Side-chain replacements in a minibinder against a SWIM-type domain protein

The target was a SWIM-type domain-containing protein from a Chloroflexota bacterium, and the sequence used may represent a single domain of it. Its site combined a largely nonpolar helical surface with an exposed strand edge and the adjoining loops.

Target sequence: MQSSLHGMIDKAHRYAEEPQRVRLERLEALVRGDNSDHTVQLNGGRLSCDCDHYEHERLCAHVLTVERVLKAYIPANAAPFPGS

The starting minibinder had 72 residues: MSKKELFALVAKEIAEEAKEKGNPPFAILMVALSTQFLQELGEDVDIEFRVSANEDMNEFMNEVFEEVKKES

Modelled complex:
């Protein structure tokens, strides 16, 4: 029991140092809402959402919620203001 | 401290380490894992992560899920 968990922690520390061992193929976040769930996907280091607001504004509350959780581990998912 | 709680905290620390070591994909996996465990522990998080990676990473993630289930 303890050795299994310690072994997993040791493995995670090692994997952290071995970027070629890790290839993220799909990340989705199902964000629950009052009337429907929306899927936020990570593609090419950027978050996108399947909701209509994201389609028009390239940002939405769902993306912002996921971004808060994932924080500095991904690029800011801004369509930045032109000239920034 | 339960296994789930312990791993959630450690995964957060390892995510920071992975970022510093130039491994954002692993950092993201660790944050997703930590968030899922915290949600299961009663944190008010309305997000369910679904991740897939290369086979070895998927196996590792599944091993962690199974291990914490044994002791929760």

The binder's three helices lay against the target, while its strand paired with the target strand running from E25 to R32. All structures and binding effects described here were predicted by computation, and none was measured at the bench. A script chose the replacements, and each variant was built on and compared with the best design so far, called the reference.

The first variant was K3T/A18T/E71F. In the binder's first helix, K3 rested against target M1 and L5, and A18 against target A16, while loop residue E71 had no steady partner. In silico, the variant roughly matched the starting design, which remained the reference. T3 kept only L5, T18 kept A16, and F71 reached L5. Contacts also came and went elsewhere, so gains and losses may have cancelled.

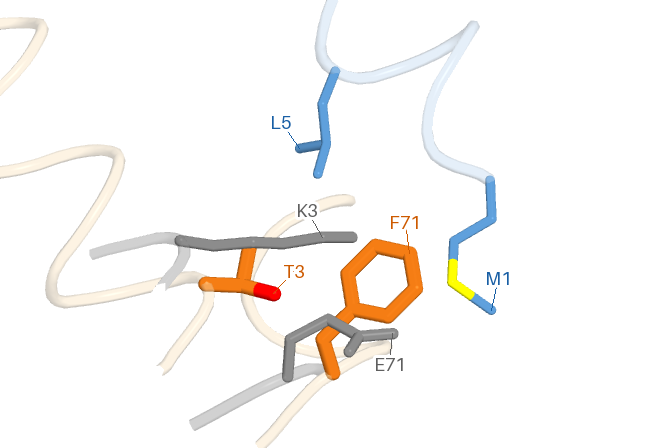
K3T and E71F are shown near target M1 and L5, with old side chains gray, new ones orange and target residues blue. These views use one predicted model apiece and draw its polar contacts as dashes; a bond that most other predictions lack is treated as absent in the text.

V51A shortened a binder strand residue that packed against target L27. This variant outperformed the reference in silico and took its place. A51 only grazed target L24, R26 and L27, but binder P25 gained target V22, and binder I28 took over target L70 from binder V31. Binder E16 lost its contacts with target Y73. The smaller side chain may have let the second helix settle more comfortably.

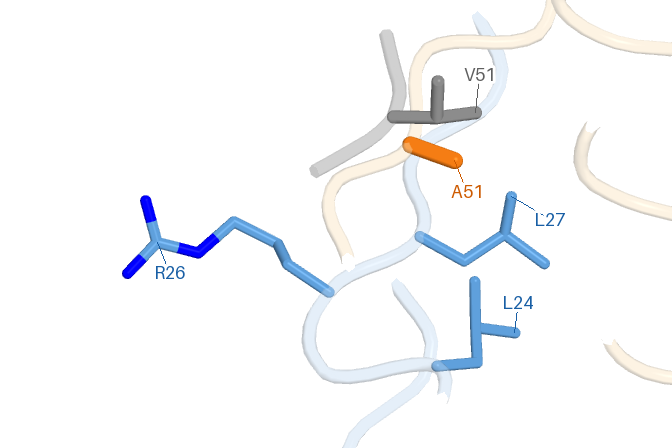
V51A is shown with target L24, R26 and L27.

E63D shortened an acidic residue of the third helix that formed a salt bridge with target K11. The computed result was essentially a tie, and E63 stayed. D63 lost the bridge and merely brushed target M8, suggesting that this ion pair contributed little.

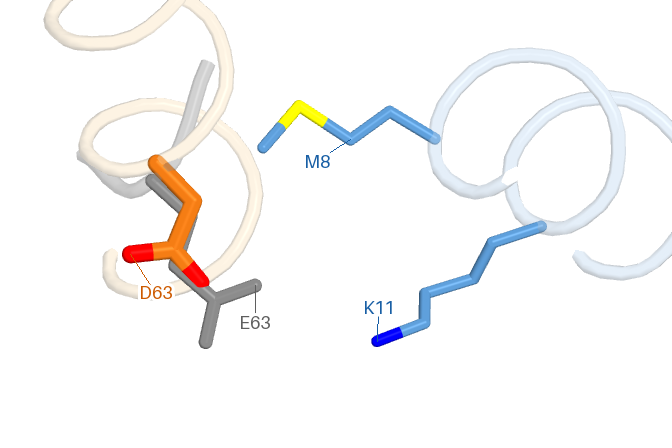
E63D is shown with target M8 and K11.

A53S added a hydroxyl to a strand residue in faint contact with target R23, L24 and E25. The variant greatly underperformed in silico and was dropped. No reliable bound arrangement emerged, so the cause was uncertain, but the hydroxyl may have lacked room or a hydrogen-bond partner beside the paired strands.

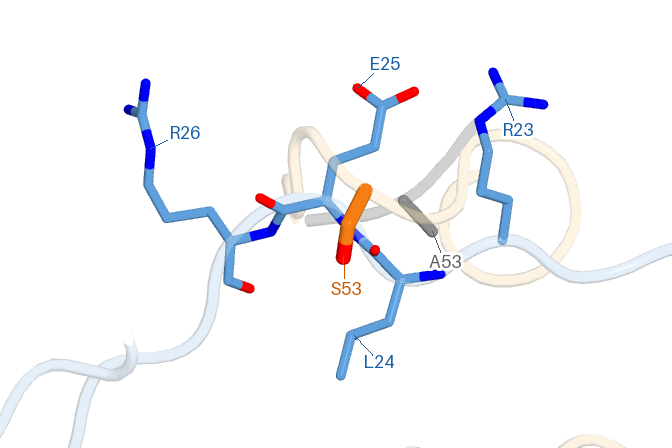
A53S is overlaid on the reference pose near target R23, L24, E25 and R26.

D46A removed the charge from a binder loop residue whose backbone hydrogen-bonded to that of target R32. It performed about as well as the reference in silico and was not adopted. A46 kept the bond, which needs no side-chain atoms.

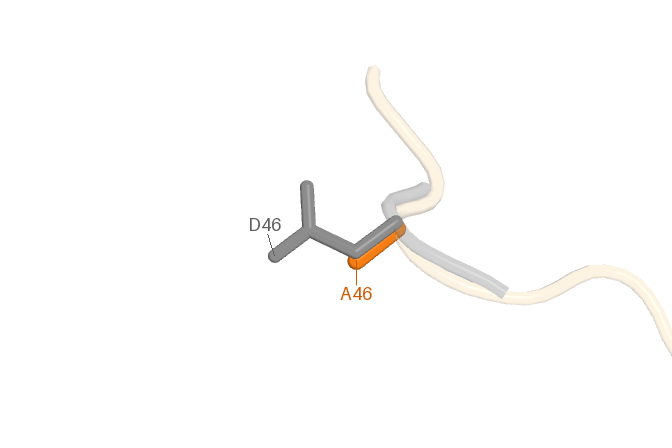
D46A is shown, with no target residue near enough to draw.

F7M/E48I/D56E changed three regions of the binder. F7 in the first helix touched target L5 and I9, E48 in the strand paired with the backbone of target L30, and D56 in the third helix had no lasting contact. The combination outperformed the reference in silico and was carried forward along with V51A. M7 kept the same partners, I48 added side-chain packing against L30, and E56 hydrogen-bonded to target Y15 while packing and forming a salt bridge with target R21. Isoleucine suits strands and nonpolar neighbors, and glutamate reaches farther than aspartate. Either could have helped, but no replacement was tested alone.

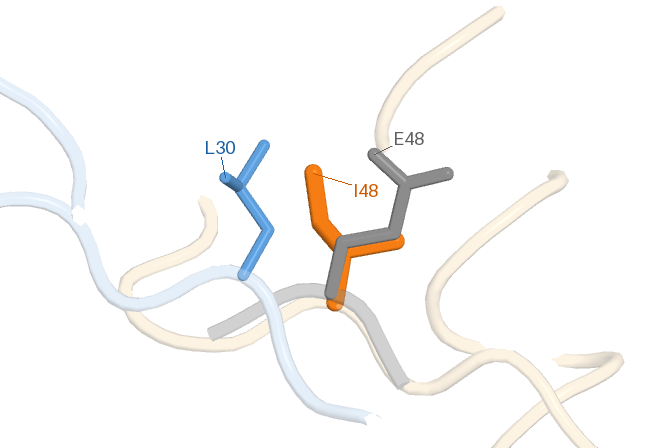
E48I is shown with target L30.

In K19R/P25A/D46A, the original K19 lay against target Y73 and hydrogen-bonded to the backbone of target A72, P25 in the second helix touched target V22, and D46 paired with target R32. The variant came out level in silico, leaving the reference unchanged. The new residues preserved all these contacts, which probably explained the tie, and binder I48 additionally touched R32.

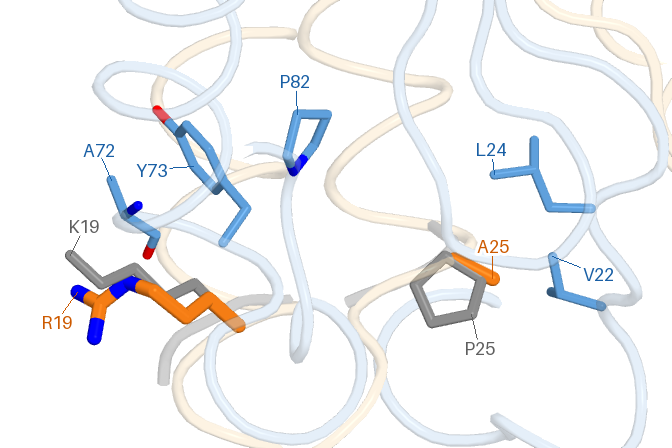
K19R and P25A are shown with target V22, L24, A72, Y73 and P82.

I48E/A51V/E56D restored three starting residues. In the reference, I48 packed against target L30, A51 skimmed the area around target L27, and E56 engaged target Y15 and R21. The variant underperformed in silico and was set aside. V51 regained L27, but E48 kept only its backbone bond, D56 had no steady partner, and binder E67 lost target S4. With only F7M left, the result suggested that I48, A51 and E56 mattered as a group, without separating their shares.

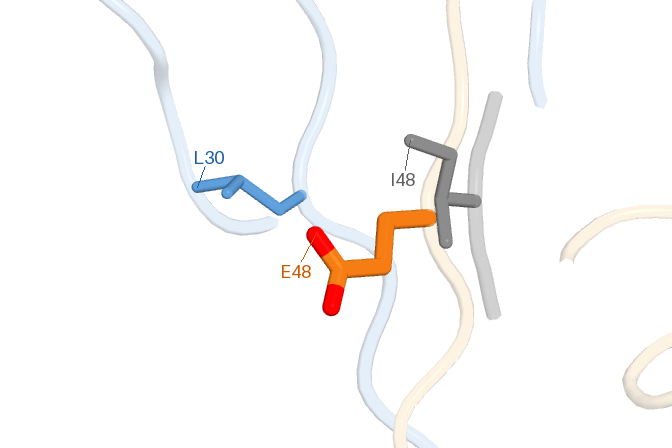
I48E is shown with target L30.

A53S was then tried on the updated reference, where A53 lay lightly against target R23, L24 and E25. Again it underperformed by a wide margin in silico and was rejected. The binder could not be placed with confidence, so the contacts gained elsewhere apparently could not offset a serine here.

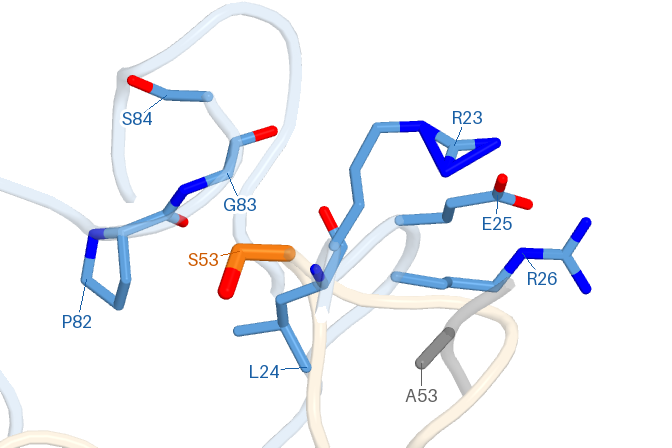
A53S is overlaid on the reference pose near target R23 to R26 and P82 to S84.

Next came E17M/D46Y/A51N. Binder E17, in the first helix, hydrogen-bonded to target H13 and touched target A16, though it sat near the like charge of target E17. D46 paired with target R32, and A51 lay near target L24, R26 and L27. In silico the variant underperformed severely and was discarded. It gave no dependable complex. Losing the H13 bond or putting a polar amide beside leucines might have been responsible, as might the bulky tyrosine.

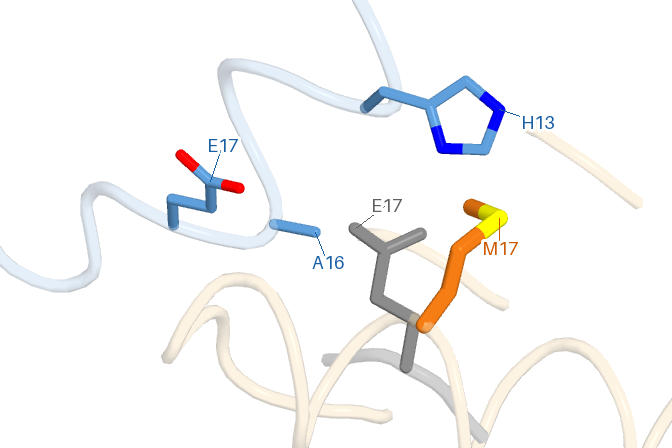
Binder E17M is overlaid on the reference pose near target H13, A16 and E17.

F49S/A51Q/V64Q made three nonpolar positions polar. F49 extended from the strand onto target L27, A29, V69 and L70, A51 sat near L27, and V64 in the third helix touched target M8. This variant heavily underperformed in silico and was not kept. Its binding geometry was unresolved. Loss of the phenylalanine's hydrophobic packing was a plausible cause, but the glutamines could also have contributed.

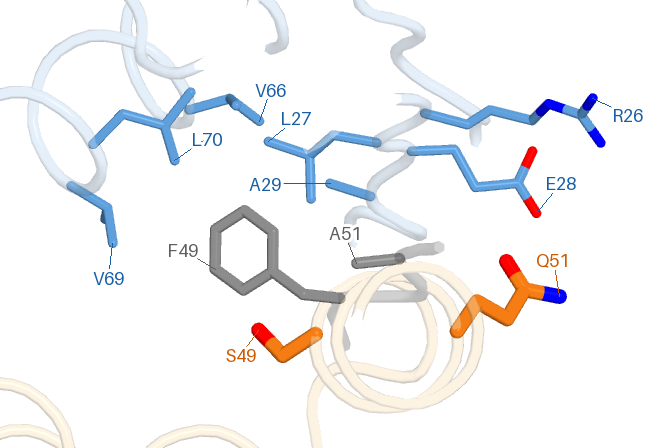
F49S and A51Q are overlaid on the reference pose near target residues including L27, A29, V69 and L70.

F26M replaced a ring in the second helix that nestled among target A12, Y15, A16 and V22. The prediction hardly moved, and F26 was retained. Methionine reached the same residues, suggesting that this pocket needed nonpolar bulk more than aromaticity.

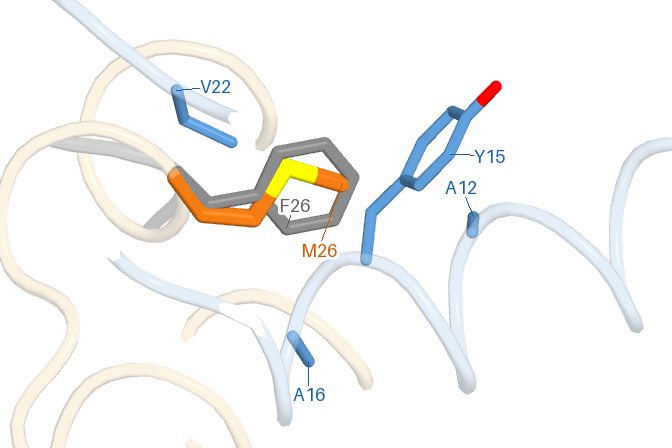
F26M is shown with target A12, Y15, A16 and V22.

D46A returned alone on the current reference, where D46 still made its backbone bond to target R32. This time it greatly underperformed in silico, yielded no trustworthy pose and was dropped. The contacts did not explain this, since the same replacement had been tolerated in the earlier reference and alongside K19R/P25A in this one. Its effect may have depended on the surrounding sequence or reflected uncertainty in the prediction.

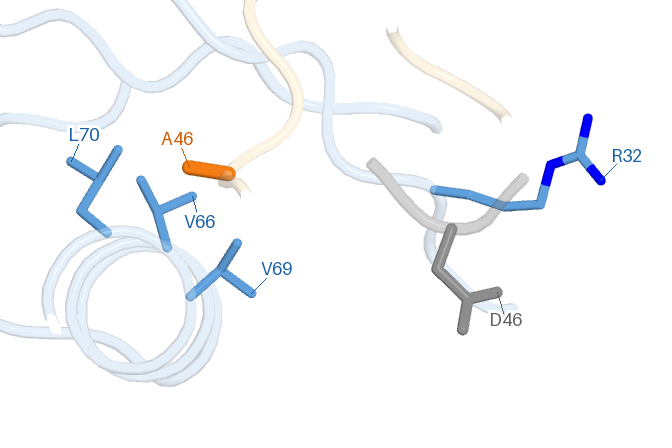
D46A is overlaid on the reference pose with target R32, V66, V69 and L70.

F26M/I48E/A53S combined replacements seen before. F26 filled the pocket by target Y15 and V22, I48 lay against target L30, and A53 bordered target R23 to E25. The variant underperformed sharply in silico, and the reference stood. No convincing complex was found. A53S was the likeliest cause, having done the same alone, though a cost from the other replacements could not be excluded.

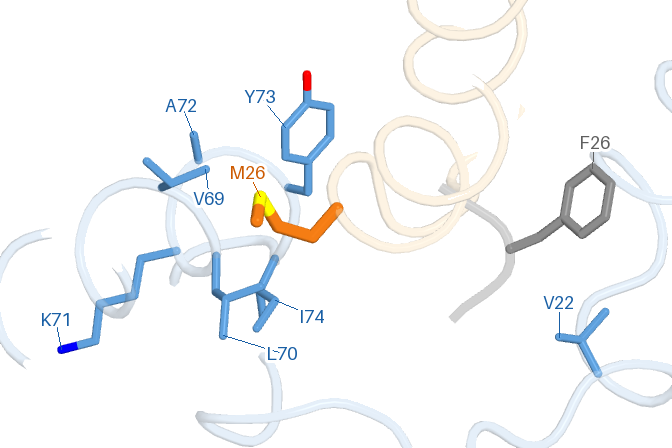
F26M is overlaid on the reference pose with target V22 and V69 to I74.

D44P put proline in place of a binder loop residue that formed a salt bridge with target R32. The two designs were about even in silico, so D44 stayed. P44 made no persistent contact, implying that the bridge was dispensable, as ion pairs exposed to water often are.

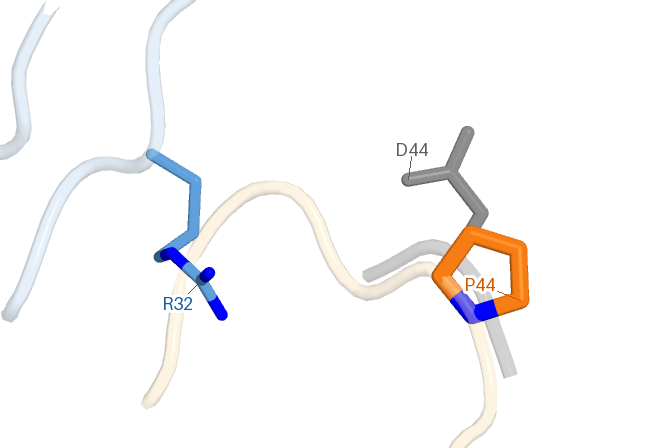
D44P is shown with target R32.

V45A/D46E/F60R altered the same loop and the third helix. V45 grazed target R32, D46 bonded to its backbone, and F60 lay across target M8, K11, A12 and Y15. In silico, the variant underperformed by a large margin and was rejected. No pose was secure enough to show new contacts. Arginine would have brought positive charge onto a mostly nonpolar patch beside K11, a likely penalty, but the loop replacements may also have mattered.

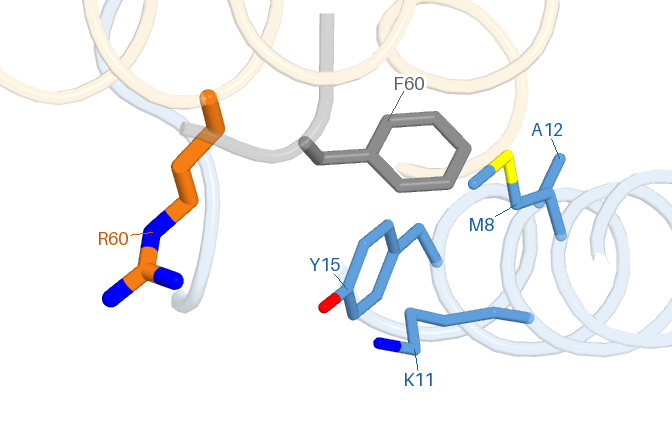
F60R is overlaid on the reference pose near target M8, K11, A12 and Y15.

The best design overall was therefore F7M/E48I/V51A/D56E, which far outperformed the start in silico and had a confidently predicted interface.

Final sequence: MSKKELMALVAKEIAEEAKEKGNPPFAILMVALSTQFLQELGEDVDIIFRASANEEMNEFMNEVFEEVKKES

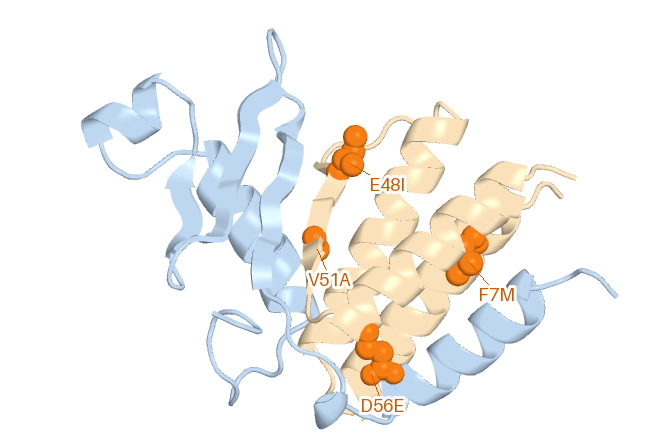
The final complex is shown with the target pale blue, the binder pale orange and the side chains changed from the start as orange spheres.

The predictions favored a binder that paired with the target's strand edge through the backbone of positions 46, 48, 50 and 52, and covered the neighboring surface with nonpolar side chains. Binder F49 and I28 lay on the patch around target L27 and L70, while binder F26, M57, F60 and V64 covered the stretch from target M8 to V22. Methionine served about as well as phenylalanine at position 26. Alanine was preferred to valine at 51, the only gain traced to a single replacement, and to serine at 53. Isoleucine at 48, against target L30, and glutamate at 56, reaching target Y15 and R21, were favored as a set with binder M7.

The salt bridges from binder positions 44 and 63 appeared optional, whereas aspartate was the safest choice at 46. The predictions argued most clearly against serine at 53 and, on the weaker evidence of combined replacements, against polar or charged side chains at binder positions 49, 51, 60 and 64.